Q: A phenylalanine on a loop marks the site of interest on the target, a YokE-like PH domain-containing protein from Clostridium, possibly shown as just one domain. The binder is a 90-residue minibinder.

Target: MASIKKLINLVKDNFEEGEEILSYVDGAFQATVRNKSTLRSGILVATNRKVRFCGKRLFFIYDDVIEYCDIYKVEITKEKFGDTIFIDGKKKSYFMKFVISKDVKKFLDTLQHFKGKRL

Starting binder: NKKEIEKLKKRLLYLNREIIVMMHETGEVVDKSAAITWALLKLISEDLSELQSRAEKMKGKQDEDLLAGFFATANIAEAFLKIISKKLNQ

Backbone model:
């Protein structure tokens, strides 16, 4: 996994004017579509606009966006090898797995504040 | 030396996460070399899980012996991940 500092710089490349990072976590991001899923190490970033994923492995940059208005529910489960954040969205479900960071509560609070809101 | 033990537990958690991600990537490639790599990653993940379970059960003064075991296992796992990562990049 690329360094967190590098990933933060990469995610900022896609920022809108006035967009700022409010909180982030690092982990293994999983999006499930049509019973197919990928698992990518990276950062999941809550901004004042949306939730953004950024990961890099080898030559490839993986990014994804979750609009706050598309989020129905956010849950955290403590597991043996780290926390799992579940994001239930309108079109697909997302997991951020193996989250070891102490900032997970701040990240959850941020998502709970913005979920369902159109920004 | 509680601080050192917690630092090593955290390192093992990060190593396990990286191994699981590599298992997913290797499982997307269908050939004999990928199958062998997947099996080795699985064995390493199981060893890390066993060490984590022992660390969670340990209380008291023998933490330094467990610490040495954690350090050795973490170094071996990191060396394996570097070798596999280089091979996948070629």
């Amino acid at each position: 996994m690329a360094s967190i500092k590098k990933l933060i710089n990469l995610v900022k490349d896609n920022f809108e004017e006035g967009e700022e990072i409010l909180s982030y976590v690092d982990g293994a991001f999983q999006a499930t579509v049509r019973n197919k899923s990928t698992l990518r190490s990276g950062i999941l970033v809550a901004t004042n606009r949306k939730v953004r994923f950024c990961g890099k492995r080898l030559f490839f940059i993986y990014d994804d966006v979750i609009e706050y208005c598309d989020i129905y529910k956010v849950e955290i489960t403590k597991e043996k090898f780290g926390d799992t954040i579940f994001i239930d969205g309108k079109k697909k479900s997302y997991f951020m797995k193996f989250v070891i960071s102490k900032d997970v509560k701040k990240f959850l609070d941020t998502l709970q504040h913005f979920k369902g809101k159109r920004l | 030396n509680k601080k050192e033990i917690e630092k090593l537990k955290k390192r093992l958690l990060y190593l396990n996460r990286e191994i699981i991600v590599m298992m997913h990537e290797t499982g997307e490639v269908v050939d004999k070399s990928a199958a062998i790599t997947w099996a080795l990653l699985k064995l390493i993940s199981e060893d890390l899980s066993e060490l984590q379970s022992r660390a969670e059960k340990m209380k008291g003064k023998q933490d330094e012996d467990l610490l040495a075991g954690f350090f050795a296992t973490a170094n071996i796992a990191e060396a394996f991940l570097k070798i596999i990562s280089k091979k996948l990049n070629q």

What is the evidence?

A: Structures and outcomes alike are computed by a prediction model, not measured. Each round is compared with the parent sequence, the best design so far.

Q: How does L to F at binder position 51 rank against the parent sequence?

A: About level in predicted binding. The starting binder has no reliable pose, and F51, in helix 2, makes no consistent target contact.

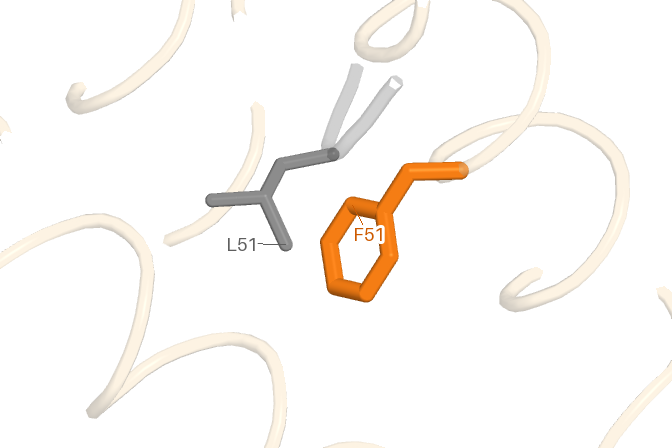
L to F at 51, with the old binder overlaid on the new pose and no target residue nearby; in close-ups, old side chains are gray, new ones orange and target residues blue. The close-ups each come from a single predicted structure, whose polar contacts are dashed; some don't hold up in repeat predictions, and the text doesn't count them.

Q: Would E to A at position 28 be preferred?

A: No, the parent is predicted to bind better. Helix 1 loses a negative charge, but neither design docks convincingly, so the cause is unclear.

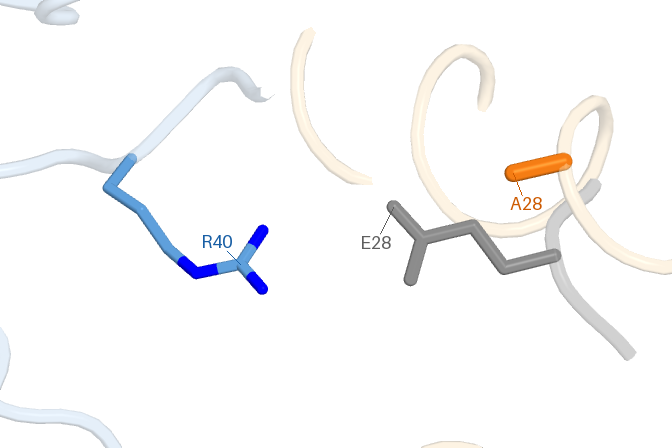
E to A at 28, beside target R40.

Q: Classify the effect of N to D at position 16 with E to Y at 25.

A: Predicted binding decreases. Both lie in helix 1, and without a dependable pose neither can be blamed.

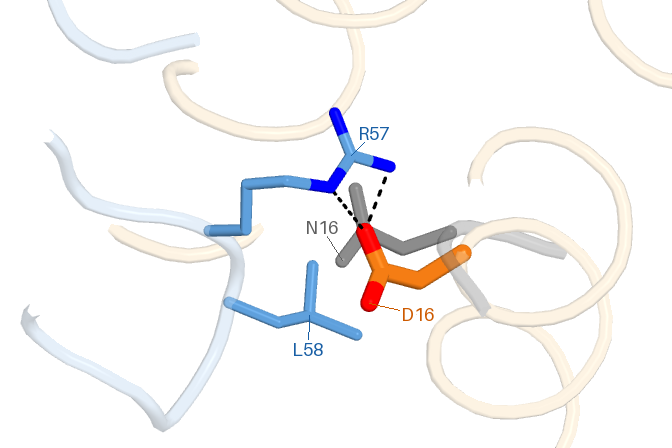
N to D at 16, overlaid, with target R57 and L58.

Q: Does D to Y at position 47 make a better or worse binder?

A: A better one, as modelled, and it becomes the parent sequence. Y47, in helix 2, has no lasting target contact. Replacing aspartate, a poor helix former, may steady the fold.

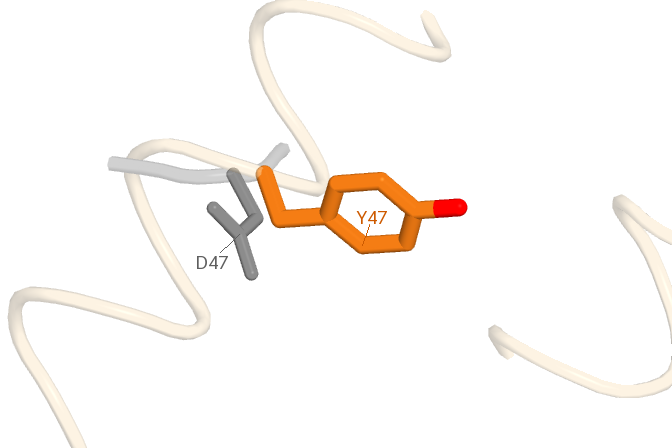
D to Y at 47, with no target residue nearby.

Q: How do R to F at position 17 and N to W at 89 affect recognition?

A: Predicted recognition suffers badly. In the parent, which now docks, binder R17 in helix 1 forms a salt bridge with target D26, hydrogen-bonds to the backbone of D26 and F98, and rests against G27, A28 and F98. Binder N89, in helix 3, hydrogen-bonds to target R57 and touches L58. The variant has no reliable pose, and either substitution could be responsible.

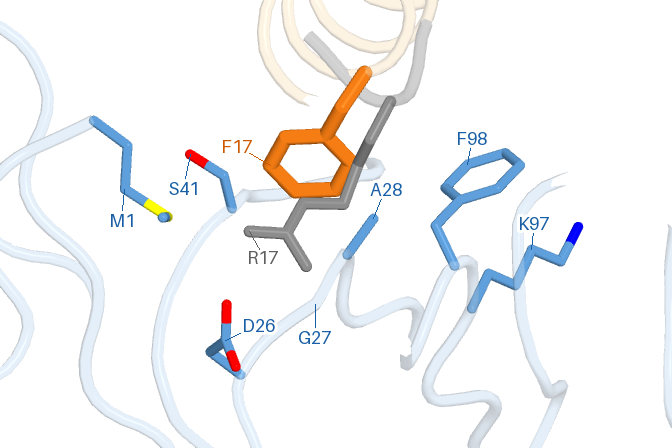
R to F at 17, near target D26, G27, A28 and F98.

Q: Where does V to I at position 21 with Q to N at 52 rank?

A: Far below the parent in the prediction. Binder V21 lies against target L39, and binder Q52 against target F81. Both substitutions are conservative, yet docking becomes uncertain, suggesting a tight fit at one or both.

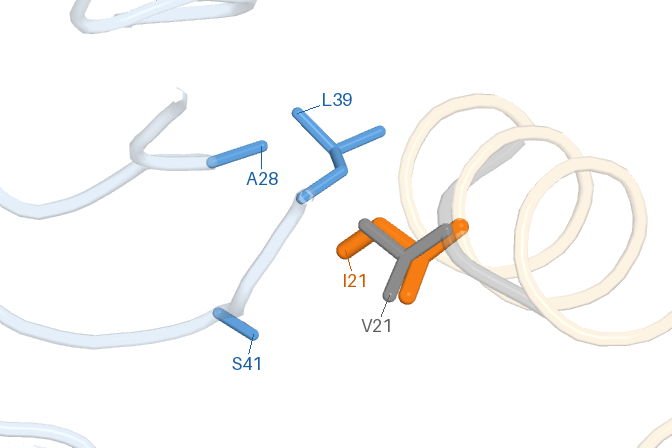
V to I at 21, near target A28, L39 and S41.

Q: Would R to W at position 17 be preferred?

A: No, the parent is expected to bind far better. This substitution alone costs the pose. A broad, rigid ring probably cannot fit where arginine lies along target G27, A28 and F98.

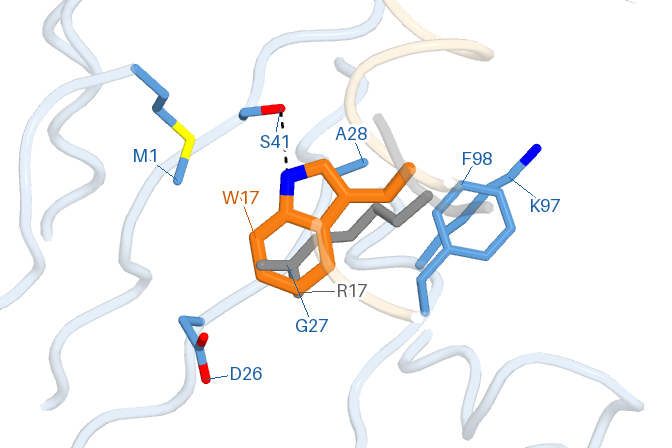
R to W at 17, near target D26, G27, A28 and F98.

Q: Classify the effect of H to I at position 24.

A: Computed binding decreases sharply. Binder H24, in helix 1, sits against target T38 and L39, whereas I24 leaves no convincing pose. A branched side chain may suit that strand less than a flat ring.

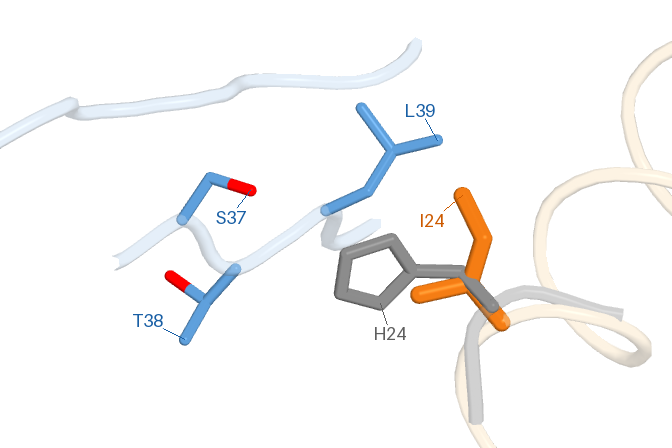
H to I at 24, beside target S37, T38 and L39.

Q: Is the binder better or worse with R to K at position 17 and L to I at 88?

A: Worse, by prediction, with no trustworthy pose. Lysine keeps the charge but not arginine's shape or spread of hydrogen-bond donors. Binder L88 only grazes target R57, but its substitution may still contribute.

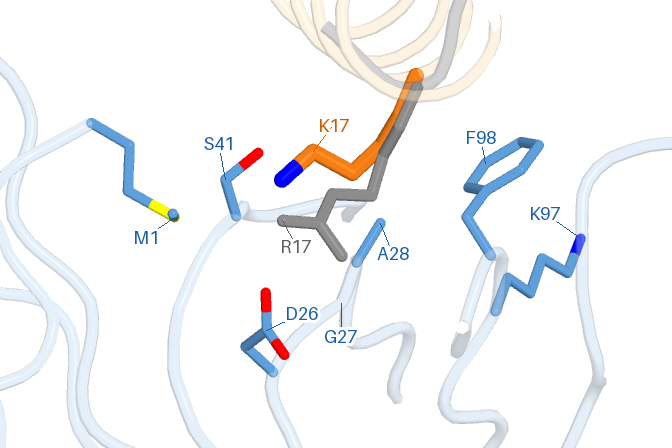
R to K at 17, near target D26 and F98.

Q: What do T to S at position 37 and W to R at 38 do to recognition?

A: Modelled recognition improves, and both pass into the parent sequence. Neither helix 2 position holds a target contact before or after, so the effect appears indirect and cannot be apportioned. Elsewhere, binder K10 gains target I100, while binder H24 leaves target T38.

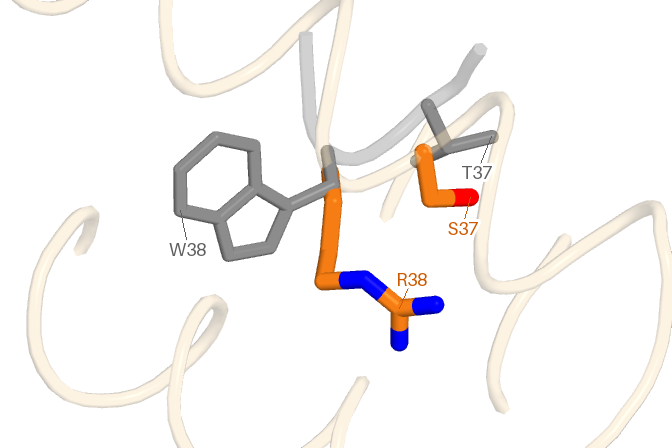
T to S at 37 and W to R at 38, overlaid, with no target residue nearby.

Q: How does Q to M at position 62 rank?

A: Far above the parent in predicted binding, so it is carried forward. This loop position has no stable target contact either way, but the interface shifts. Binder Y14 leaves target I100 to pack against M1, and binder Y14 and E18 hydrogen-bond to M1's backbone. Binder R17 loses its bond to target D26's backbone, and binder N89 leaves target L58. How M62 brings this about is unclear.

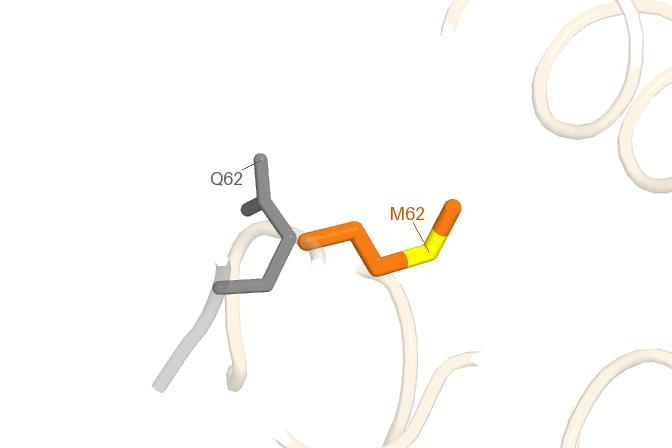
Q to M at 62, overlaid, with no target residue nearby.

Q: Would R to L at position 17 with F to Q at 70 be preferred?

A: No, predicted binding is far weaker and the pose uncertain. Leucine cannot pair with target D26, and glutamine replaces a helix 3 ring that packs against target F81. This round alone cannot separate the two.

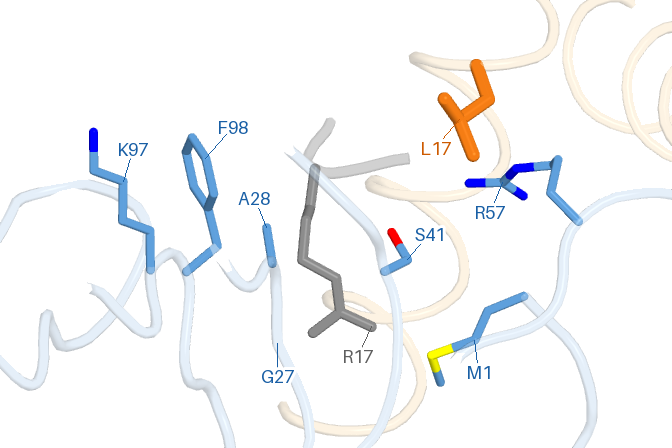
R to L at 17, laid onto the earlier pose, near target G27, A28 and F98.

Q: Classify L to K at position 13 with H to Y at 24.

A: Predicted binding is essentially unchanged. Binder K13 keeps leucine's packing against target F81 and I100 and adds a hydrogen bond to K80's backbone. Binder Y24 retains target L39, consistent with a ring suiting that spot. Binder D63 and D65 also engage target K80, while binder N16 leaves target F81.

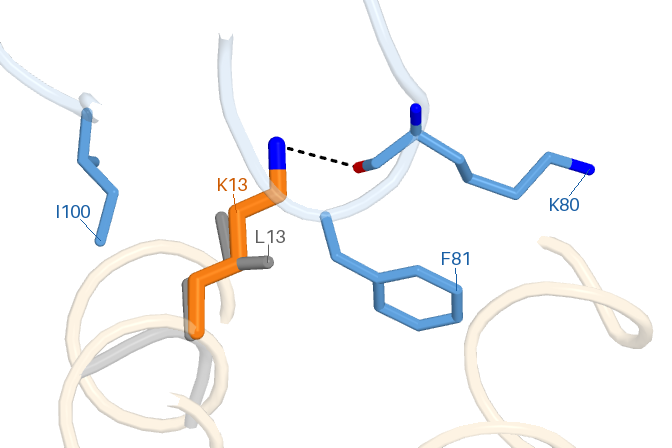
L to K at 13, beside target K80, F81 and I100.

Q: Does N to Y at position 16 make a better or worse binder?

A: A much worse one, as modelled. Binder N16 touches target F81, and tyrosine reaches F98 too. Binder S45, L48 and N89 also gain contacts, but binder Y14 and E18 lose their hydrogen bonds to target M1, and E18 its salt bridge to target R57. The larger ring may lever helix 1 out of position.

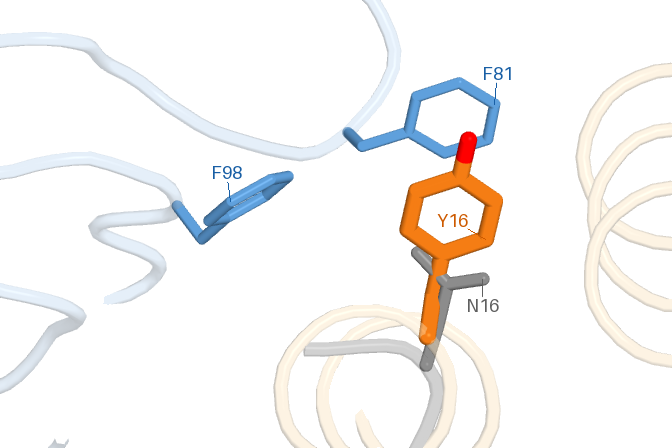
N to Y at 16, beside target F81 and F98.

Q: How do R to D at position 17 and L to V at 40 affect recognition?

A: It suffers greatly in the prediction. Binder D17 merely brushes target S41, perhaps repelled by D26. Binder V40, shorter than leucine, loses target R57 and L58. Binder A39 also leaves target L58, and binder Y14 loses its bond to target M1. Either substitution could drive this.

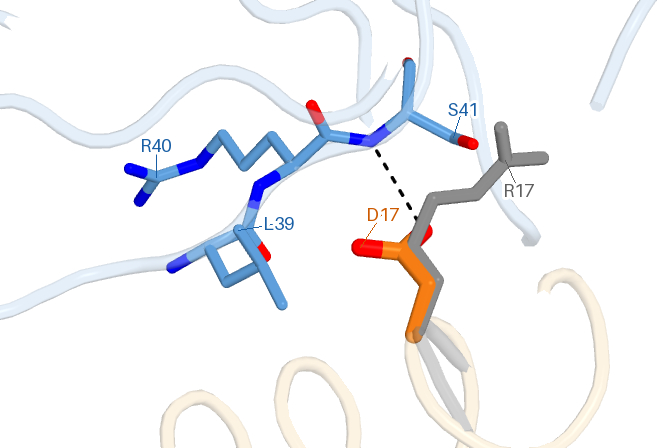
R to D at 17, overlaid, near target L39, R40 and S41.

Q: Where does L to M at position 43 rank?

A: Level with the parent in computed binding. This helix 2 residue skims target L58, and methionine skims R57 too, apparently too lightly to matter. Binder K10 also comes near the like-charged target K102.

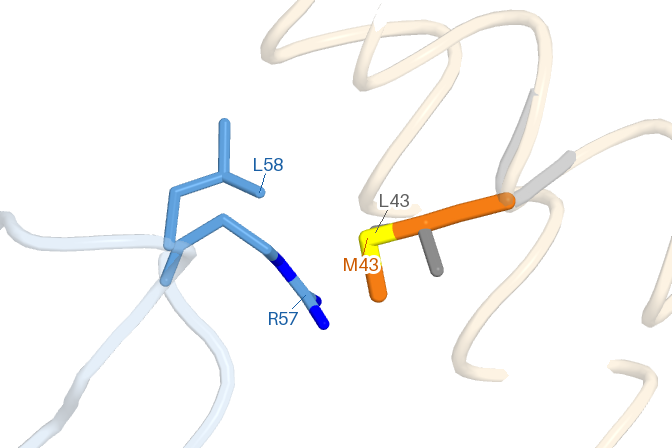
L to M at 43, near target R57 and L58.

Q: Would R to L at position 17 alone be preferred?

A: No; neither is predicted to bind better. Binder L17 gives up the salt bridge and hydrogen bond but still packs against target G27, A28 and F98, and binder V21 gains target S41. In this parent, fit seems to matter more than positive charge. That points to F to Q at 70 as the damaging half of the earlier pair.

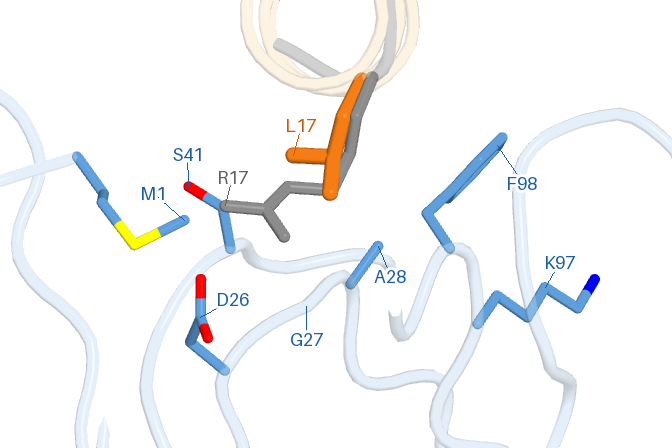
R to L at 17, near target D26, G27, A28 and F98.

Q: Classify K to Q at position 10.

A: Expected binding is about unchanged. Binder K10 leans on target I100 and glutamine scarcely reaches it, so this contact looks dispensable.

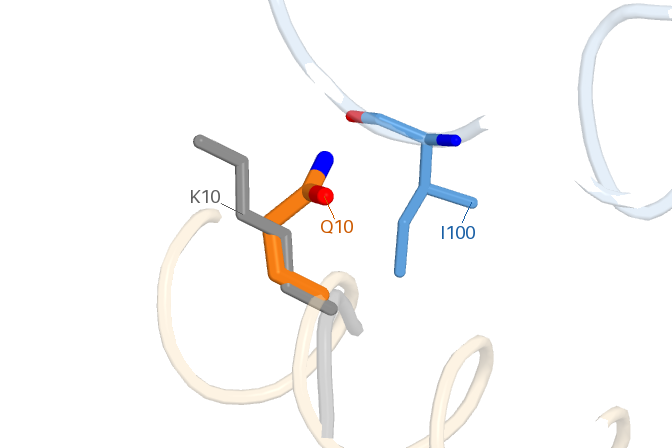
K to Q at 10, beside target I100.

Q: Is the binder better or worse with I to F at position 36 and L to I at 43?

A: Neither; it stays comparable in the model. Binder F36 keeps target F60 and adds R57 and L58, while binder I43 still grazes L58. Binder A39 and L40 lose target L58, so packing seems merely redistributed.

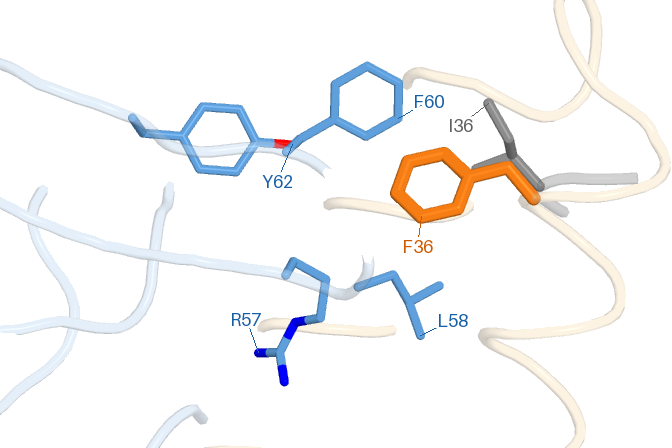
I to F at 36, near target R57, L58, F60 and Y62.

Q: Which design is best overall?

A: The one with T to S at 37, W to R at 38, D to Y at 47 and Q to M at 62. It has a confident interface and is predicted to bind far better than the start, although none of these residues steadily touches the target.

Final binder: NKKEIEKLKKRLLYLNREIIVMMHETGEVVDKSAAISRALLKLISEYLSELQSRAEKMKGKMDEDLLAGFFATANIAEAFLKIISKKLNQ

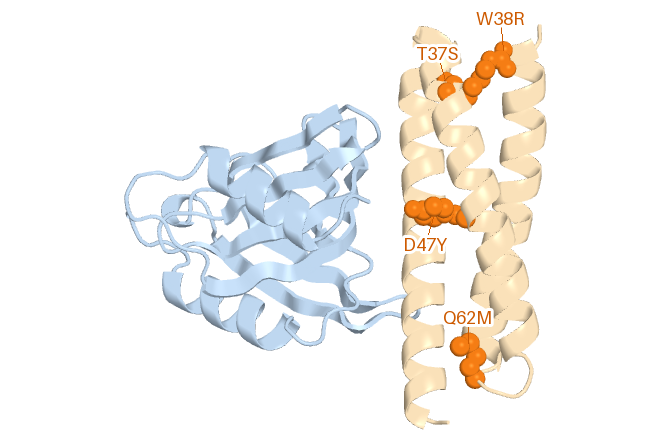
The final complex, with the target pale blue, the binder pale orange and side chains differing from the start as orange spheres.

Q: What does this target want from a binder?

A: The predictions favor an interface led by helix 1. Position 17 takes arginine or leucine against target G27, A28 and F98. Position 16 does better small, and 24 appears to prefer a ring beside target L39, which binder V21 also covers. Binder Y14 and E18 hydrogen-bond to target M1, while acidic binder E18, E25 and E28 pair with target R57 or R40.

Hydrophobic side chains complete the interface: binder I36, A39 and L40 against target L58 or F60, and binder L66 and F70 against target F81. Positions 10 and 43 tolerate the substitutions tried, and positions away from the interface are worth exploring. The predictions disfavor tryptophan at 17, tyrosine at 16, isoleucine at 24 and, by inference, glutamine at 70.